# Shaping a nanobody against a lithostathine-like protein

The target is a lithostathine-like protein from Hyalella azteca, or possibly one domain of it.

Target sequence: MELPKLLYHTCEITQACKPGFEAVGGFCYFFSTNAVNFATARSSCPLGSVLAYPSSAAQMADLVAYLNNNKSGITDWWVALTLNAGQWFWSDGTVTTGENLGNSNNEPCARLDAPPNYAPRDNSCTITYRFVCQYK

Starting nanobody, numbered sequentially along the chain: EVQLVESGGGLVQAGGSLRLSCAASGSIAGADKAGWYRQAPGKQRVVVASIHRDGEAKYSNSVKGRFTISRDNAKNTVYLQMNSLKPEDTAVYYCWLNYGPDLDYWGQGTQVTVSS

All structures and binding effects described here are computed predictions, and none has been measured.

## CDR2 and CDR3 against the target's loops and strands

What happens when the starting nanobody takes S50Y+D54N in CDR2? The binder's S50 forms a hydrogen bond with the backbone of target P115, and its D54 makes a salt bridge with target R121.

The pair is predicted to diminish binding sharply, so the starting design remains the current lead. The candidate cannot be placed reliably on the target, which leaves no new contacts to read. A serine that reaches the target's backbone probably has little room around it for a tyrosine ring, but the two mutations arrive together and neither can take the blame alone.

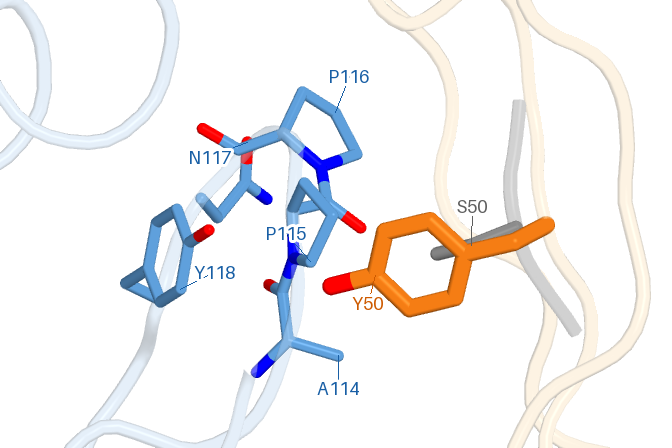
S50Y is laid onto the earlier design's pose near target A114, P115, P116, N117 and Y118, with the old side chain gray, the new one orange and the target's residues blue. Dashes in these pictures mark polar contacts in a single prediction; only those that persist from model to model count as bonds in the text.

How does W96H+D102W fare in CDR3? Binder W96 rests against target T75, while binder D102 pairs its negative charge with target R130.

This candidate is strongly disfavored by the calculation and is set aside, with no dependable bound arrangement. Histidine offers less nonpolar surface than tryptophan at position 96, and tryptophan at 102 replaces a charge with a large ring. Either change, or both, could account for the loss.

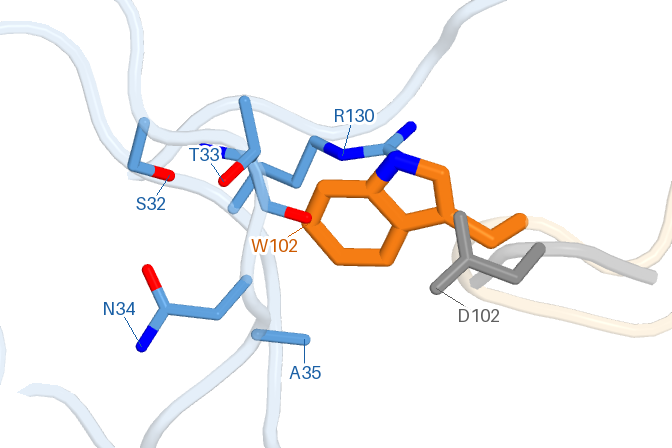
D102W is overlaid on the earlier design's pose beside target S32, T33, N34, A35 and R130.

## CDR1 and the acidic patch around target D76

Binder D32 lies close to target D76, one negative charge beside another. What does the neutral amide of D32Q do there?

It is expected to reduce affinity greatly, and D32 stays. The model no longer settles on a convincing complex. Removing a repulsion would ordinarily look attractive, so the contacts do not explain this result. The aspartate may support the shape of CDR1 or help position the neighboring binder K33.

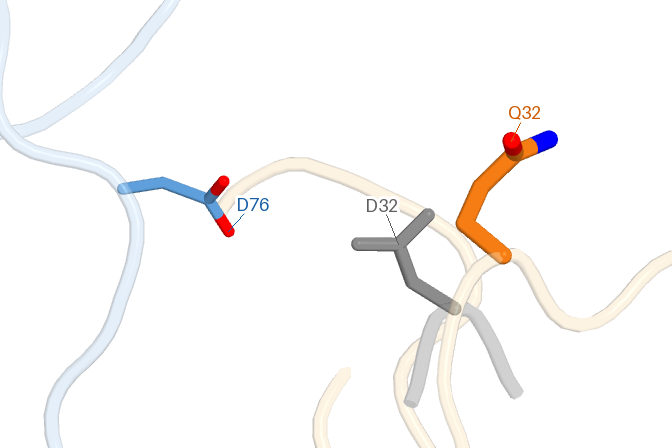
The binder's D32Q is shown next to target D76.

What about K33R, which keeps the positive charge? Binder K33 forms salt bridges with target D76 and D113, lies against target T75, D113 and A114, and sits near the positive charge of target R111.

The swap is expected to hurt badly and is not kept. With no trustworthy placement of the candidate, the reason has to be inferred from lysine's surroundings. Its compact amino tip may fit between the acids where arginine's broad, flat guanidinium cannot, or arginine may come too close to target R111. In a closely surrounded site, shape can matter as much as charge.

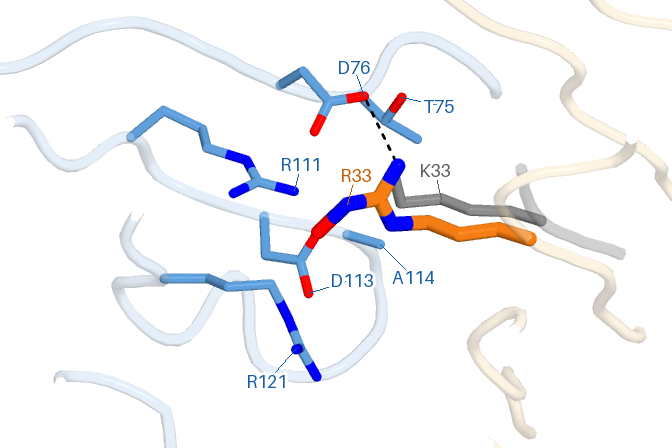
K33R appears among target T75, D76, R111, D113, A114 and R121.

## Polar contacts with target R130, P115 and R121

Binder D102 makes a salt bridge with target R130. Does lengthening the acid by one carbon, as D102E does, make a difference?

Predicted binding is about the same, and the current lead keeps its aspartate. E102 only grazes target T33, N34, A35 and R130. The salt bridge fades at no evident cost, which suggests that it contributes little, as is common for charge pairs that water can reach.

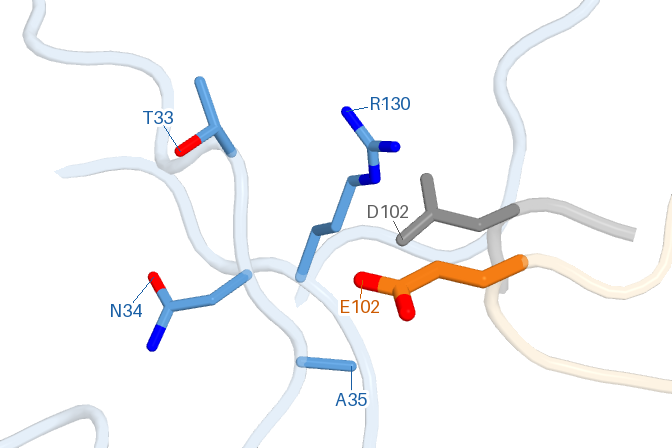
D102E is drawn with target T33, N34, A35 and R130.

What does S50E do on its own, at the binder serine whose hydroxyl bonds to the backbone of target P115?

This mutation is predicted to diminish binding severely, so S50 remains. No reliable complex emerges. Glutamate is longer and charged, and it normally cannot donate a hydrogen bond as serine can, so it probably suits this close approach to the target's proline loop poorly. Crowding would also fit the earlier candidate that carried tyrosine here.

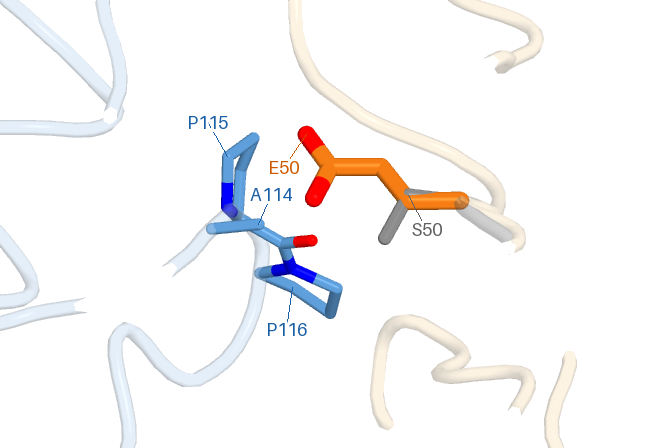
S50E is superimposed on the earlier design's pose alongside target A114, P115 and P116.

Binder D54 pairs with target R121. What follows when D54G removes the side chain altogether?

Affinity is expected to change little, and the mutation is not carried forward. G54 has no lasting contact with the target, so this salt bridge also looks dispensable, perhaps because binder E56 already pairs with the same arginine. That points toward S50Y as the likelier problem in S50Y+D54N, though it does not prove it.

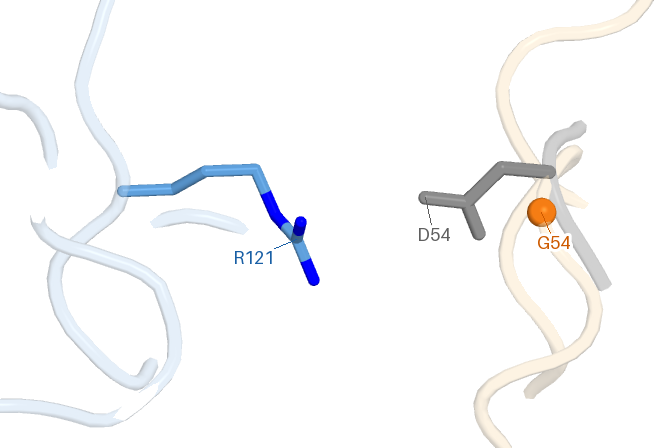
The binder's D54G is shown facing target R121.

How does the binder respond to E56D+G100T? In CDR2, E56 makes a salt bridge with target R121 and a hydrogen bond with target N100, while lying near the like charge of target E99. In CDR3, binder G100 has no consistent contact with the target.

Together the mutations are predicted to boost binding, and this candidate becomes the current lead. D56 keeps the salt bridge and the hydrogen bond, and in this model it is no longer close to target E99. Binder T100 still makes no steady contact, but the backbone of its neighbor P101 gains a hydrogen bond to target R130. The shorter acid may fit its site better, or threonine may restrain a loop that glycine leaves flexible. Neither mutation is tested alone, so the credit cannot be divided.

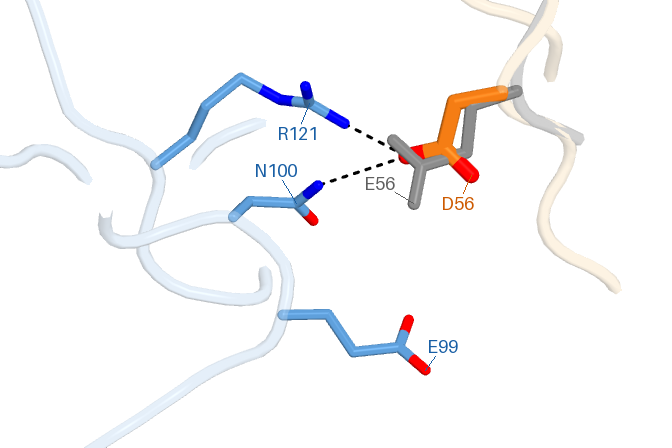
E56D is pictured with target E99, N100 and R121.

## CDR3 along target G73, T75 and D76

In the current lead, binder W96 lies against target G73 and T75. What comes of exchanging one aromatic side chain for another with W96F?

The exchange is heavily disfavored by the calculation, and W96 is retained. The candidate's position on the target becomes uncertain. Tryptophan's double ring probably covers a stretch of this loop that a single ring cannot span, and it may also support the fold of CDR3. The same reading fits W96H+D102W, although that candidate carries a second change.

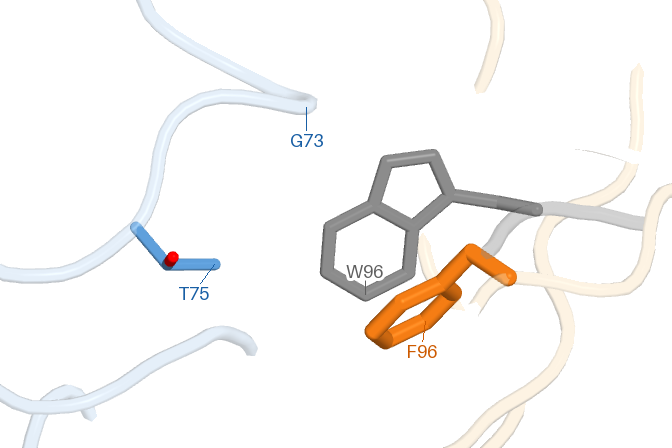
W96F is shown against target G73 and T75.

Binder D104 only brushes target G73. What is the effect of D104S, which makes it smaller and neutral?

This mutation is expected to enhance affinity, and it joins E56D+G100T in the current lead. S104 touches target G73 just as lightly, while the backbone of binder R45, in the framework, gains a hydrogen bond to target S72. A plausible reading is that serine lets this face settle closer, without the cost of stripping water from an acid that has no positive partner on the target.

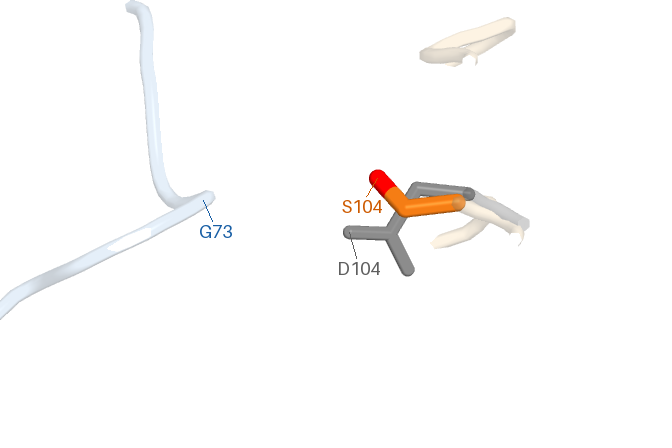
The binder's D104S is drawn beside target G73.

Binder N98 makes glancing contact with target T75 and D76. What does trimming it with N98S bring?

The calculation has no real preference, so the current lead keeps N98. Serine makes no persistent contact with the target. Losing the asparagine's light touch costs nothing apparent, which implies that it adds little to the interface.

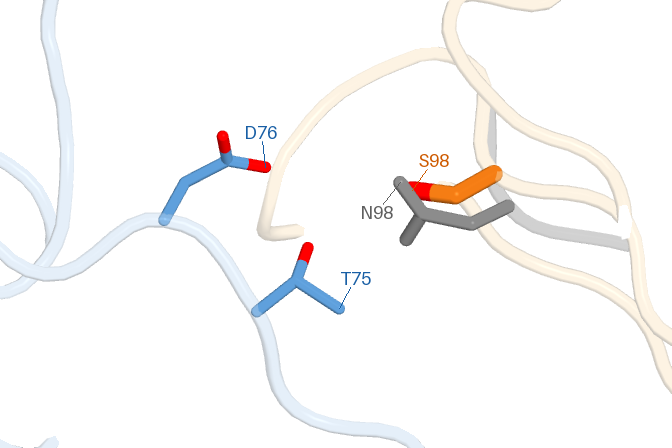
N98S appears with target T75 and D76.

And what if S104W puts a large aromatic ring where the binder's serine just skims target G73?

Tryptophan here is expected to hurt considerably, and S104 stays. No credible bound structure is found. The ring may collide with the target's loop or displace nearby binder side chains. With serine preferred over both aspartate and tryptophan, the position seems to suit something small and uncharged, and a light contact need not mean there is room to fill.

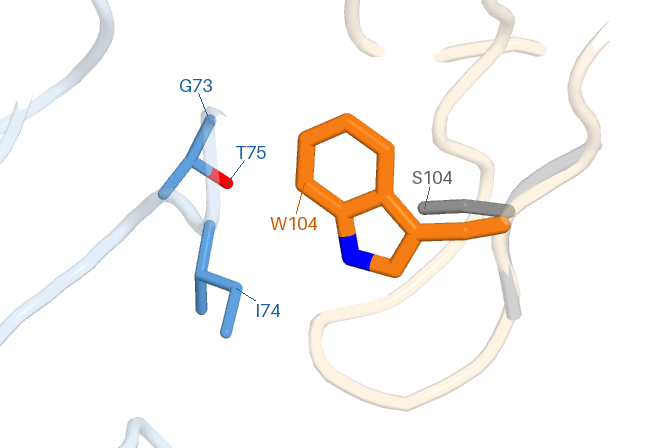
S104W is shown near target G73, I74 and T75.

How does a ring fare at binder position 98, where N98F replaces the asparagine that lightly meets target T75 and D76?

N98F is favored by the calculation and is added to the current lead. F98 presses against target T75 and D76, and binder S50 and W96 now both pack against target P115. Meanwhile, target R130 loses its hydrogen bond to the backbone of binder P101 and its salt bridge to binder D102. The ring probably fills space that asparagine and serine both leave open, and the closer packing appears to outweigh the lost polar contacts.

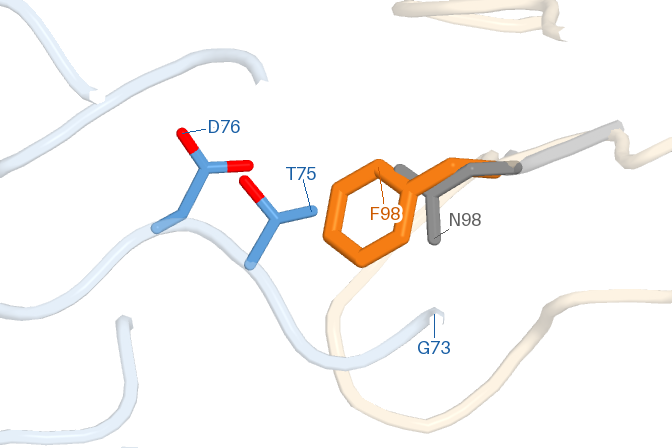
N98F is displayed with target G73, T75 and D76.

## CDR1 and CDR2 around target D113 to R121

Binder Y59, in CDR2, has only a faint contact with target P116. What changes with Y59N?

The mutation is expected neither to help nor to hurt, and it is left out. N59 meets target P116 just as faintly. The position seems to lie at the rim of the interface, where the choice between a ring and a small amide matters little.

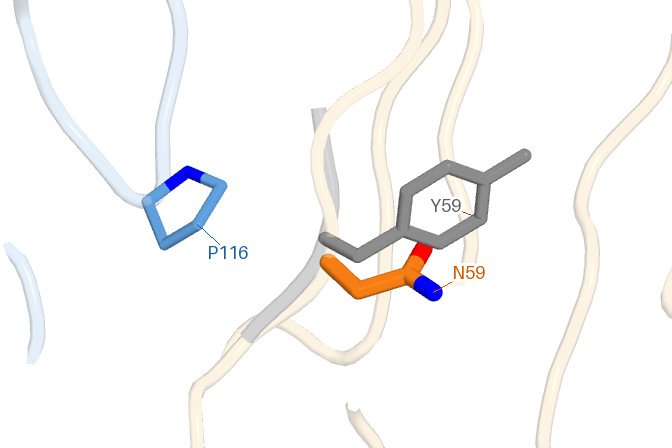
The binder's Y59N is shown next to target P116.

What results from D32E+S50G, which lengthens one side chain and removes another? In the current lead, binder D32 sits near the like charges of target D76 and D113. Binder S50 nestles against target P115 and bonds to its backbone.

The combination is expected to reduce affinity by a wide margin, so neither mutation is kept. E32 has no stable contact with the target, and G50 merely grazes target P115 and P116. Packing is also lost between binder W96 and target P115, binder F98 and target D76, and binder P101 and target Y129. Losing the serine's hydroxyl may loosen the wider interface, but D32Q shows that position 32 is sensitive too, so the cause cannot be pinned on one mutation.

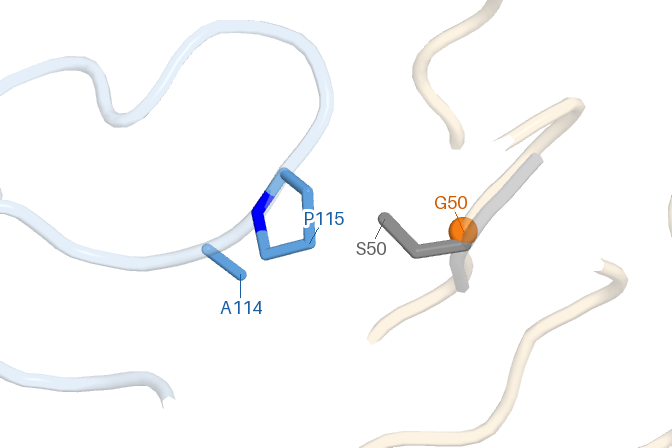
S50G is drawn with target A114 and P115.

Binder H52 lays its ring against target R121. How does the smaller, branched side chain of H52V compare?

Binding is predicted to stay roughly level, and the current lead keeps H52. V52 makes only slight contact with target A114 and R121. The histidine's packing therefore seems to add little that the valine candidate cannot match.

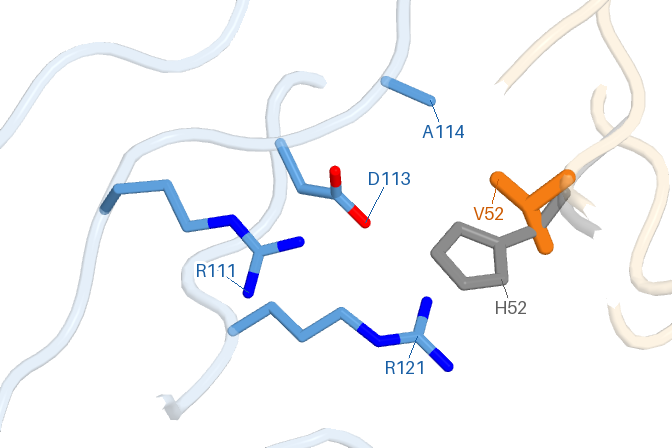
H52V is shown among target R111, D113, A114 and R121.

## The interface as a whole

The best design carries E56D+N98F+G100T+D104S and is predicted to bind far better than the starting nanobody.

Its sequence is: EVQLVESGGGLVQAGGSLRLSCAASGSIAGADKAGWYRQAPGKQRVVVASIHRDGDAKYSNSVKGRFTISRDNAKNTVYLQMNSLKPEDTAVYYCWLFYTPDLSYWGQGTQVTVSS

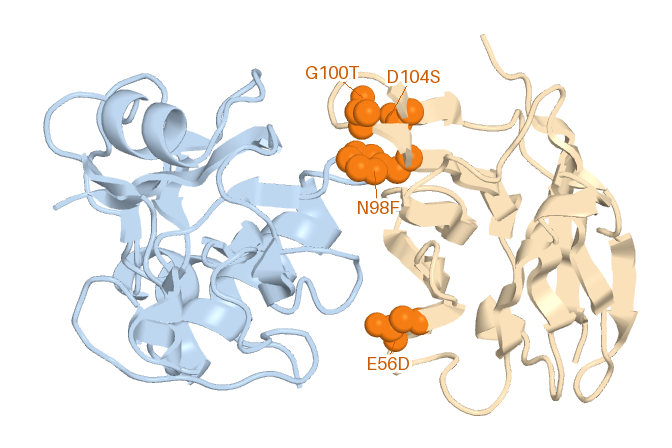
The whole final complex is shown with the target pale blue, the binder pale orange and the side chains that differ from the start as orange spheres.

The predictions favor a binder that packs closely over target G73, T75, D76 and P115. That means tryptophan at binder position 96, phenylalanine at 98, and serine at 50 to bond with the backbone of target P115. Position 104 does best with a small, neutral serine. Binder Y37, R45, V47 and W106 add framework contacts and P101 packs against target A35 and Y129, though no candidate tests these positions.

Among the charges, the predictions favor lysine at binder position 33, paired with target D76 and D113, and aspartate at 32 despite its acidic surroundings. They also favor aspartate at 56, paired with target R121, in combination with threonine at 100. In the final model D56 is again near target E99, which pairs with binder K58, so relief of that repulsion is a doubtful explanation for the gain. Binder positions 52, 54, 59 and 102 each tolerate the single mutation tried there.

The changes to avoid, by these calculations, are a smaller ring at 96, arginine at 33, glutamine at 32, a long or charged side chain at 50, and bulk at 104.